# Recognition of inorganic pyrophosphatase Ppa by a minibinder

The target is the inorganic pyrophosphatase Ppa from Desulfatitalea.

Target sequence: MSTSLLIKDTVHMEIQTFQRPADMRRLKENHVAFSGSPRQHWTDPAKVILVADPYSRSTFYYEFRIADIAFVQDLPNIVSPDEEVIPMVRVWVKKRSLALRCTPFIVEETV

Starting binder sequence: SLHKKVEELKNWLIEEIKKAKSKKDYEKLAEEYKKRFNKIISELGELARDYLETVQRLVYRGSEIKKDSLINYIETLFEEVFDQLDN

Computed backbone of the complex, before any changes:
């Protein structure tokens, strides 16, 4: 059981950033990497949801402003035994930017 | 060193995933990983903890992921931890 606004209801998003070719050392100097499955933000097109564990209904996710993402690396897709393909990326987010780390939970779902 | 401890944790986990066959194998492995992770958790920053906790959850459900996909993503998460440790 889960809410309709959680991971199962999100739509995959291809992140369109203003990318620059960059030396990885210079990128790491001012950015932090986060990996996960990118999803559309429910209400704000300037933001992206990044789901670190795309199989969990109750894991945390990150919320980033797209403008704070400098570079996106495609990662190998995660494939389930049911042949579901989950796109994965690593995003490089500007240090000192404001982002959210959200940990949803289900009130009294199980007992 | 912490870097070496995390590297040893990664190498051990990857080799155990290669051996795992059943759902019960993966669940037992996830429990053992948690024990080993808990021994170093106090030395880790918040973001590194998040990455390694994600690893535990993925291993627990490892039978629901093709093995190569699971291994590749776990290696990526550990790479991010190493980046945090090198800062």
């Amino acid at each position: 059981m889960s809410t309709s606004l959680l991971i199962k209801d999100t739509v995959h998003m291809e992140i369109q950033t203003f990318q620059r070719p960059a030396d990885m050392r210079r990128l790491k100097e001012n950015h932090v990497a986060f990996s996960g499955s990118p999803r559309q933000h429910w209400t704000d097109p300037a933001k992206v949801i990044l789901v670190a564990d795309p199989y969990s209904r109750s894991t945390f996710y990150y919320e980033f402003r797209i403008a704070d993402i400098a570079f996106v690396q495609d990662l190998p897709n995660i494939v389930s035994p049911d042949e579901e393909v989950i796109p994965m990326v690593r995003v490089w987010v500007k240090k000192r930017s404001l982002a959210l780390r959200c940990t949803p939970f289900i009130v009294e779902e199980t007992v | 060193s912490l870097h070496k401890k995390v590297e040893e944790l990664k190498n051990w986990l990857i080799e155990e995933i290669k051996k795992a066959k059943s759902k019960k194998d993966y669940e037992k492995l996830a429990e053992e990983y948690k024990k080993r992770f808990n021994k170093i958790i106090s030395e880790l920053g918040e973001l590194a903890r998040d990455y390694l906790e994600t690893v535990q959850r993925l291993v627990y459900r490892g039978s629901e992921i093709k093995k190569d996909s699971l291994i590749n993503y776990i290696e990526t998460l550990f790479e991010e931890v190493f980046d945090q440790l090198d800062n």

All structures described here are computed models, and all outcomes are predictions rather than measurements.

## Binder helix 3 and the loop that follows

The first variant, Leu47→Val with Arg57→Lys, ranks worse than the starting design. In the starting complex, binder Leu47 on helix 3 rests against target Phe34, while binder Arg57 only grazes target Asp53, Thr59 and Phe60. Valine is shorter than leucine and may not reach the aromatic ring, but the variant cannot be placed reliably on the target, and either mutation could be responsible. The starting sequence remains the working design, against which the next variant is judged.

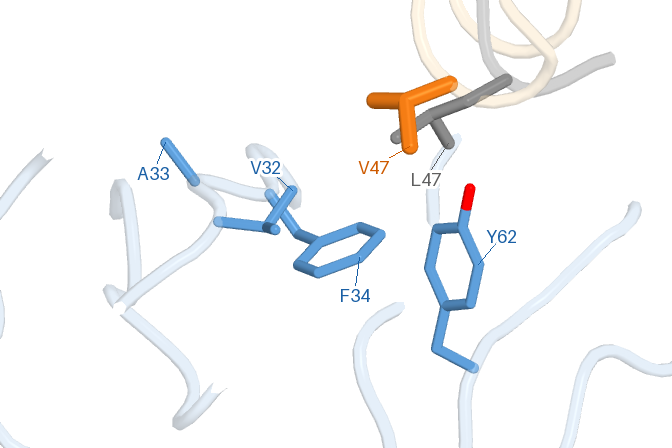
Leu47→Val beside target Val32, Ala33, Phe34 and Tyr62, with the old side chain in gray, the new one in orange and target residues in blue. Dashes in these pictures mark polar contacts in a single prediction; the discussion ignores those that don't recur across predictions.

Tyr51→Trp, Lys66→Phe and Leu77→Val together are predicted to bind far more weakly, and no dependable complex emerges. In the working design, binder Tyr51 hydrogen-bonds to the backbone of target Ala33, and the loop residue Lys66 lies against target Val79, pairing with it backbone to backbone. Binder Leu77 has no lasting target contact. Bulkier rings might disturb the two hydrogen bonds, while valine, a poor helix former, might unsettle helix 4.

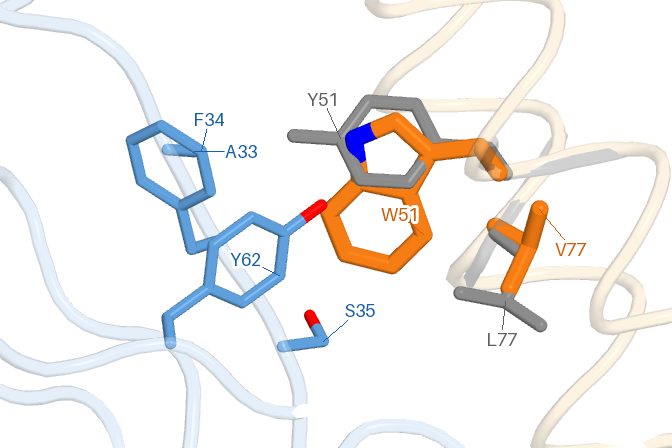
Tyr51→Trp and Leu77→Val, laid onto the working design's pose, with target Ala33, Phe34, Ser35 and Tyr62.

The pair Asp50→Glu and Lys66→Pro ranks far worse. Binder Asp50 normally sits against target Phe60 and Arg101 and forms a salt bridge with the arginine. Glutamate keeps the charge but carries it farther out. Proline restricts the backbone and lacks an amide hydrogen, so it could disrupt the loop's pairing with target Val79. Both explanations are inferences, since the variant's position is uncertain.

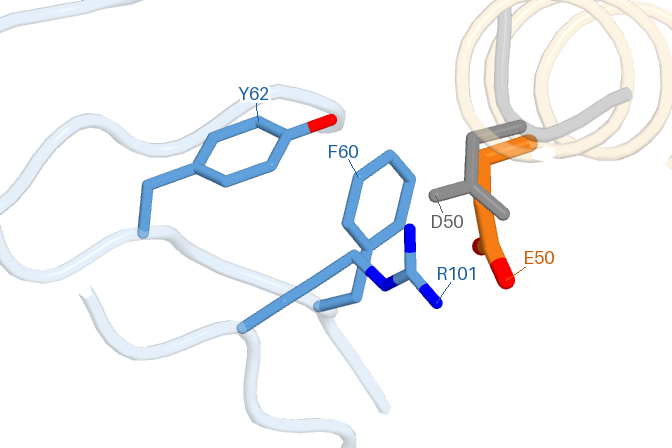
Asp50→Glu with target Phe60, Tyr62 and Arg101.

## Binder helix 4 and the surroundings of target Tyr55

A variant carrying Leu47→Phe, Tyr73→Phe and Glu80→Lys is expected to be a far weaker binder. It yields no trustworthy arrangement, but the old contacts show what is at stake. Binder Tyr73 lays its ring against target Ile78 and Met88 and hydrogen-bonds to the backbone of Ala52, a bond for which phenylalanine has no hydroxyl. Binder Glu80 touches target Ala33 and Phe34, hydrogen-bonds to both the backbone and side chain of Ser35, and forms a salt bridge with Arg90. Lysine would set like charges together there, and the larger side chain at binder position 47 may also crowd target Phe34.

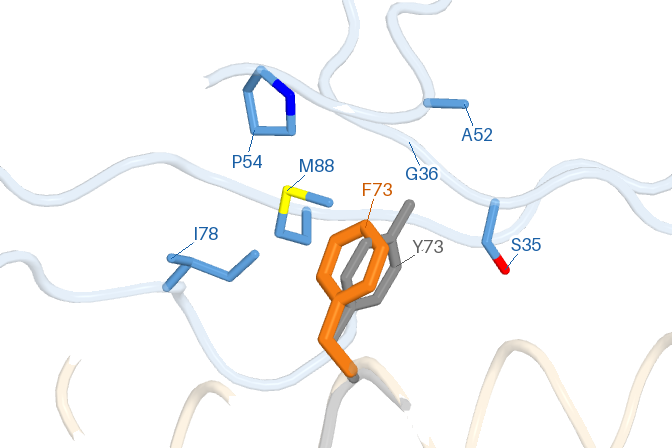
Tyr73→Phe, laid onto the working design's pose, among target Ser35, Gly36, Ala52, Pro54, Ile78 and Met88.

Combining Glu79→Met with Glu80→Leu is predicted to be harmful. Binder Glu79 only brushes target Arg90 at this stage, whereas Glu80 engages both that arginine and target Ser35. The new contacts cannot be assigned, but two nonpolar side chains would probably leave this polar patch short of partners.

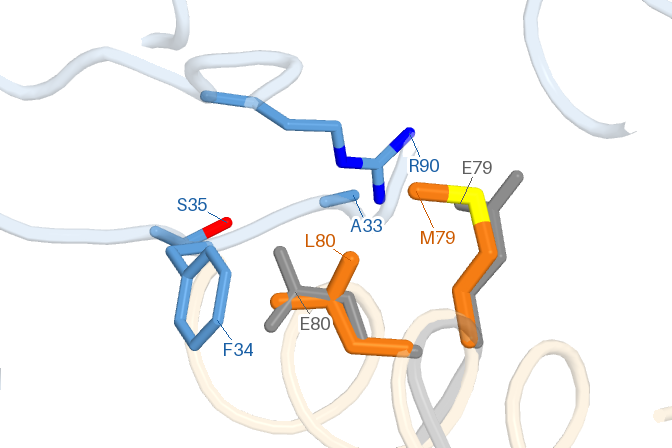
Glu79→Met and Glu80→Leu, laid onto the working design's pose, near target Ala33, Phe34, Ser35 and Arg90.

With Arg61→Glu, Asp83→Lys and Gln84→Met, the binder ranks far worse and has no well-defined placement. Binder Arg61 originally leans on target Tyr55. The other two positions are peripheral, with Asp83 skimming target Lys28 and Trp92, and Gln84 skimming target Val32. The two charge reversals may create repulsion, one near target Asp53 and the other near target Lys28.

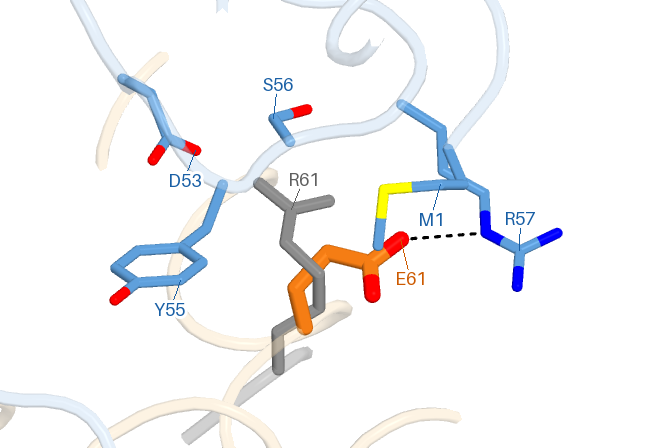
Arg61→Glu with target Met1, Asp53, Tyr55, Ser56 and Arg57.

The variant with Tyr73→Phe and Glu80→Gln is predicted to bind more weakly. Both mutations roughly preserve shape, yet one removes the hydroxyl directed at target Ala52 and the other the charge facing target Arg90. No reliable complex is available, but the result suggests that shape alone is not enough at one or both positions.

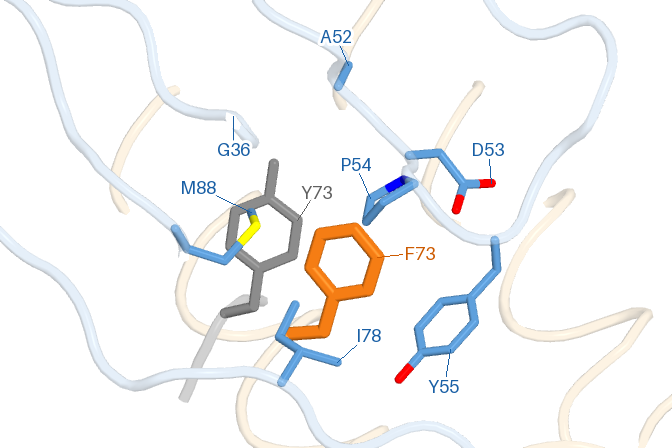
Tyr73→Phe with nearby target residues including Gly36, Ala52, Ile78 and Met88.

Glu64→Leu with Gln84→Leu ranks better, and both mutations enter the working design. At the end of binder helix 3, Glu64 makes only glancing contact with target Tyr55, Ser80 and Pro81, whereas Leu64 settles against Tyr55. Binder Leu84 has no steady partner on the target, and binder Glu80 loses its contact with target Ala33. A nonpolar side chain against the tyrosine ring is a plausible source of the gain, although leucine at position 84 could also help by favoring a helix.

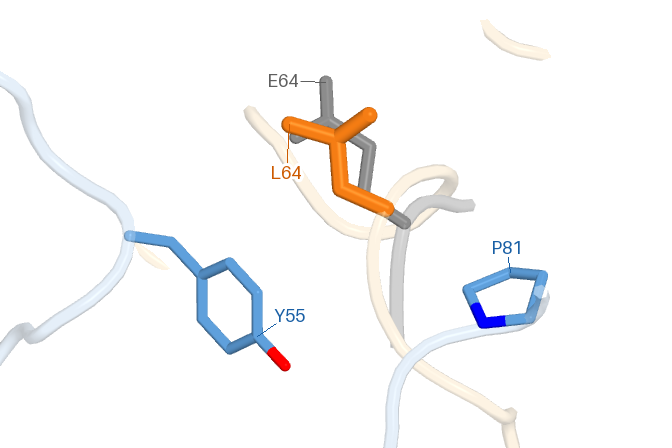
Glu64→Leu beside target Tyr55 and Pro81.

Against this new working design, Thr54→Leu with Arg61→Phe is predicted to be harmful. Binder position 54 exchanges target Ala52 and Asp53 for Ser35. Phe61 meets target Asp53, Tyr55 and Ser56, where Arg61 in the working design only grazes Tyr55. The whole binder shifts as well: its Leu47 leaves target Phe34 for Lys28 and Trp92, its Tyr51 gains a hydrogen bond to target Gln73, and its Asp50 loses contact with target Phe60 and a hydrogen bond to Tyr62. The new contacts apparently fail to make up for those displaced.

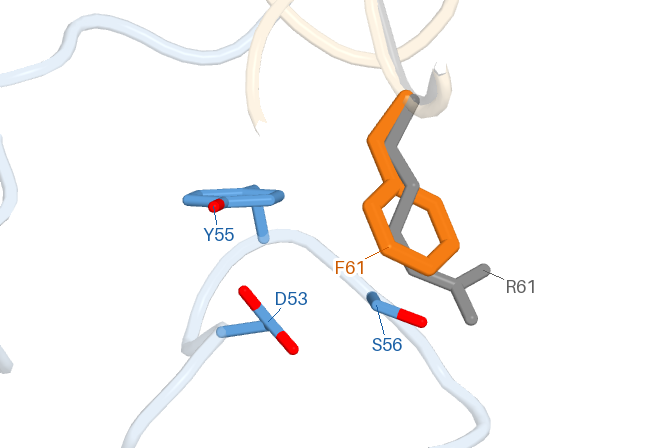
Arg61→Phe near target Asp53, Tyr55 and Ser56, with the old binder laid onto the new pose.

Introducing Tyr73→Ser and Asp83→Tyr gives a variant expected to be a much weaker binder, with no settled position on the target. Serine is probably too short to reach the backbone of target Ala52 or to cover Ile78 and Met88. Tyrosine at binder position 83 also cannot keep the salt bridge that Asp83 makes with target Lys28 in the working design.

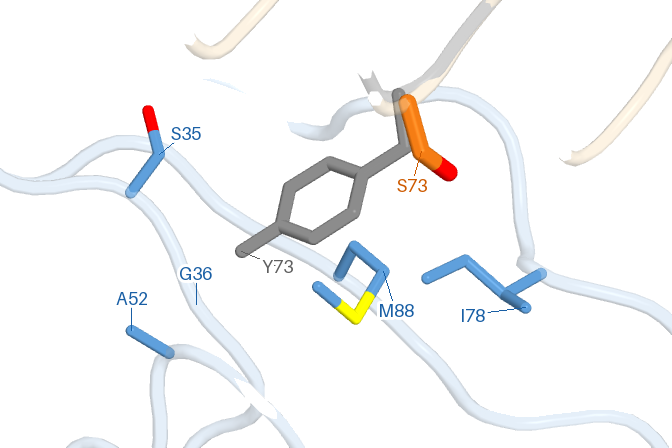
Tyr73→Ser, laid onto the working design's pose, with target Ser35, Gly36, Ala52, Ile78 and Met88.

Leu64→Ser paired with Glu80→Gln ranks worse. Binder Ser64 touches target Pro81 in place of Tyr55. Binder Gln80 is well connected, lying against target Ala33 and Phe34 and hydrogen-bonding to Ser35, Arg90 and the Ala33 backbone, but the salt bridge is gone. Elsewhere, binder Tyr51 moves its hydrogen bond from the backbone of target Ala33 to that of Ser35, and binder Lys66 releases target Val79. The lost ring contact, the lost charge and the loosened loop could each contribute.

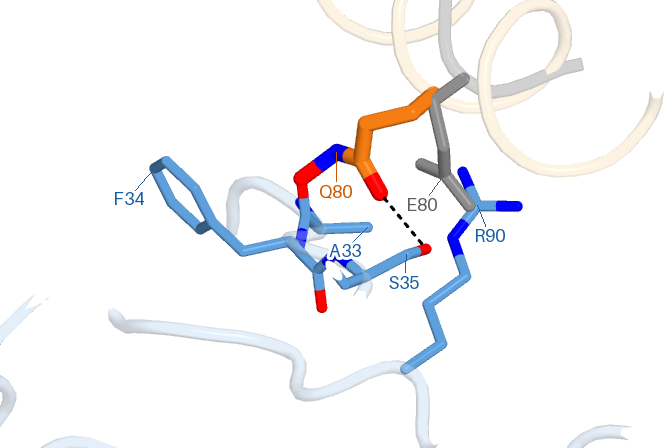
Glu80→Gln with target Ala33, Phe34, Ser35 and Arg90.

## The target strand at Ala33 and the binder's outer surface

Tyr60→Lys with Leu85→Ile is predicted to be harmless but brings no gain, so neither is kept. These binder positions make no sustained target contact before or after the change. The salt bridge from binder Asp83 to target Lys28 disappears, which suggests that this outlying pair is dispensable.

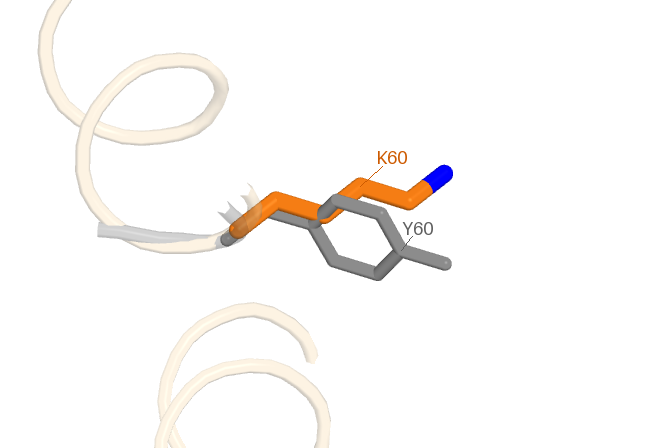
Tyr60→Lys, with no target residue close enough to be drawn.

The variant with Tyr51→Gln and Leu64→Ile is predicted to bind more tightly and becomes the working design. Binder Gln51 gives up the hydrogen bond to target Ala33 and only brushes Tyr62, while Ile64 stays against target Tyr55. On binder helix 4, the Thr76 backbone gains a hydrogen bond to target Arg90, and Glu80 gains contact with target Ala33 and Phe34. On helix 3, Asp50 loses its bond to target Tyr62 and Leu58 parts from target Asp53. Helix 4 may be seated better, but these mixed changes do not clearly explain the gain.

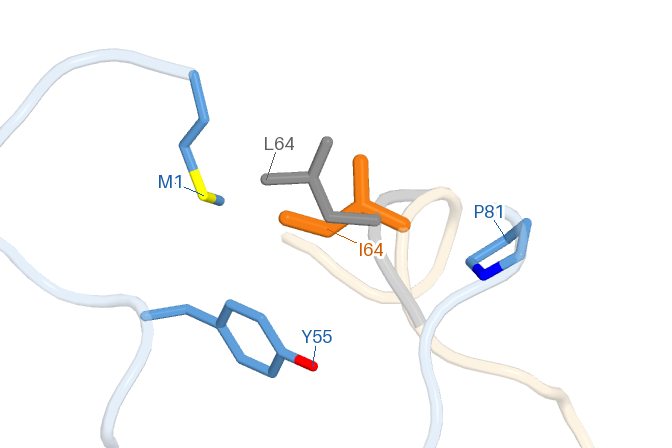
Leu64→Ile beside target Met1, Tyr55 and Pro81.

Tyr73→Leu with Glu79→Gln ranks far worse, and its mode of binding is unresolved. In the working design, binder Tyr73 hydrogen-bonds to the backbones of both target Ser35 and Ala52 while resting on Ile78 and Met88. Leucine is hydrophobic but offers neither the flat ring nor the hydroxyl. Binder Glu79 now forms a salt bridge with target Arg90, so its neutralization may share the blame.

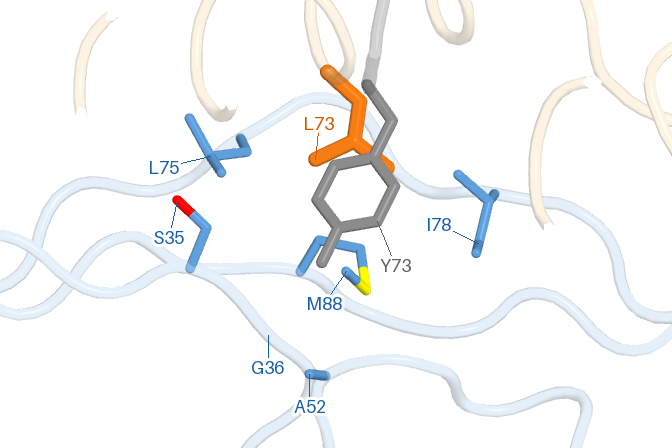
Tyr73→Leu among target Ser35, Gly36, Ala52, Leu75, Ile78 and Met88.

With Arg36→Lys, Gln51→Lys and Ile64→Leu, the design is expected to be a far stronger binder, and all three mutations are carried forward. Binder Lys51 restores a hydrogen bond to the backbone of target Ala33, Leu64 keeps the contact with target Tyr55, and Lys36 on helix 2, like the arginine before it, has no steady target contact. Binder Asp50 and Leu58 regain target Tyr62 and Asp53, respectively, and binder Tyr73 now also presses against target Ala52. A long, flexible lysine may reach the target backbone without the bulk of a ring, although no variant tests this mutation alone.

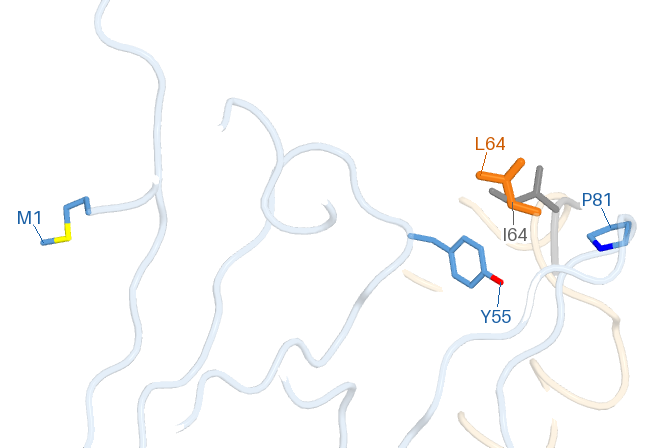
Ile64→Leu beside target Met1, Tyr55 and Pro81.

His3→Arg with Glu75→Lys ranks about the same and is not adopted. Neither binder position, on helices 1 and 4 respectively, engages the target steadily in either form, which is consistent with the neutral result.

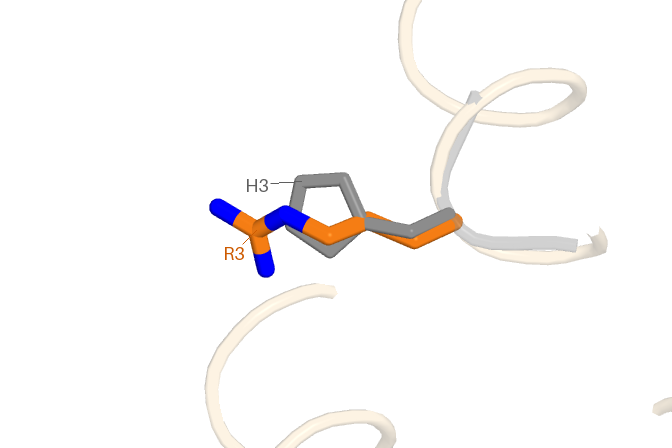
His3→Arg, with no target residue near enough to be drawn.

## The interface as a whole

The best design overall carries Arg36→Lys, Tyr51→Lys, Glu64→Leu and Gln84→Leu relative to the start. It ranks far better than the starting design, and its interface is modeled with confidence.

Final binder sequence: SLHKKVEELKNWLIEEIKKAKSKKDYEKLAEEYKKKFNKIISELGELARDKLETVQRLVYRGSLIKKDSLINYIETLFEEVFDLLDN

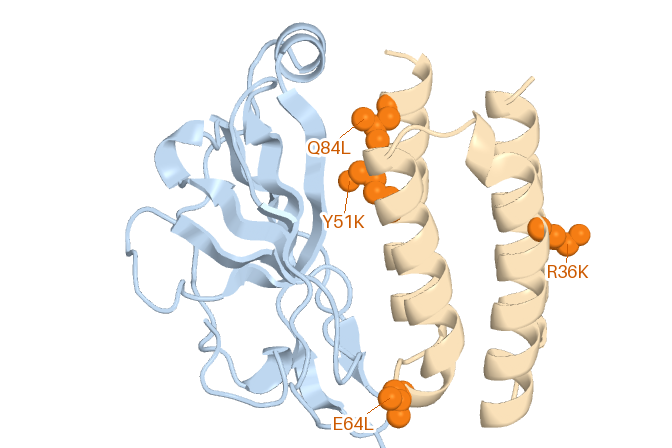
The whole final complex, with the target in pale blue, the binder in pale orange and the side chains that differ from the start as orange spheres.

The predictions favor a binder that combines hydrogen bonds to the target's backbone with nonpolar contacts and acidic partners for its arginines. On binder helix 4, this means tyrosine at position 73, with its ring on target Ile78 and Met88 and its hydroxyl at the backbones of Ser35 and Ala52. It also means glutamate at position 80 for target Ser35 and Arg90, supported by binder Glu79. Every variant that replaces Tyr73 or Glu80 ranks lower, though each carries more than one mutation.

On binder helix 3, the favored pattern is leucine at 47 against target Phe34, aspartate at 50 for target Arg101 and Tyr62, and a slender hydrogen-bond donor such as lysine at 51 for target Ala33. Leucine or isoleucine at 64 covers target Tyr55, alongside binder Arg61 and Ile65. In the loop, position 66 appears to need a residue that lets its backbone pair with target Val79. Lysine does so, and in the final model it also forms a salt bridge with target Glu83.

The predictions disfavor combinations that reverse interface charges, remove the acids facing target Arg90, put proline or phenylalanine at binder position 66, or place large nonpolar residues at binder positions 54 and 61. Variants that change only positions without target contact rank about the same. Added contacts appear most useful when they leave the binder's overall placement intact.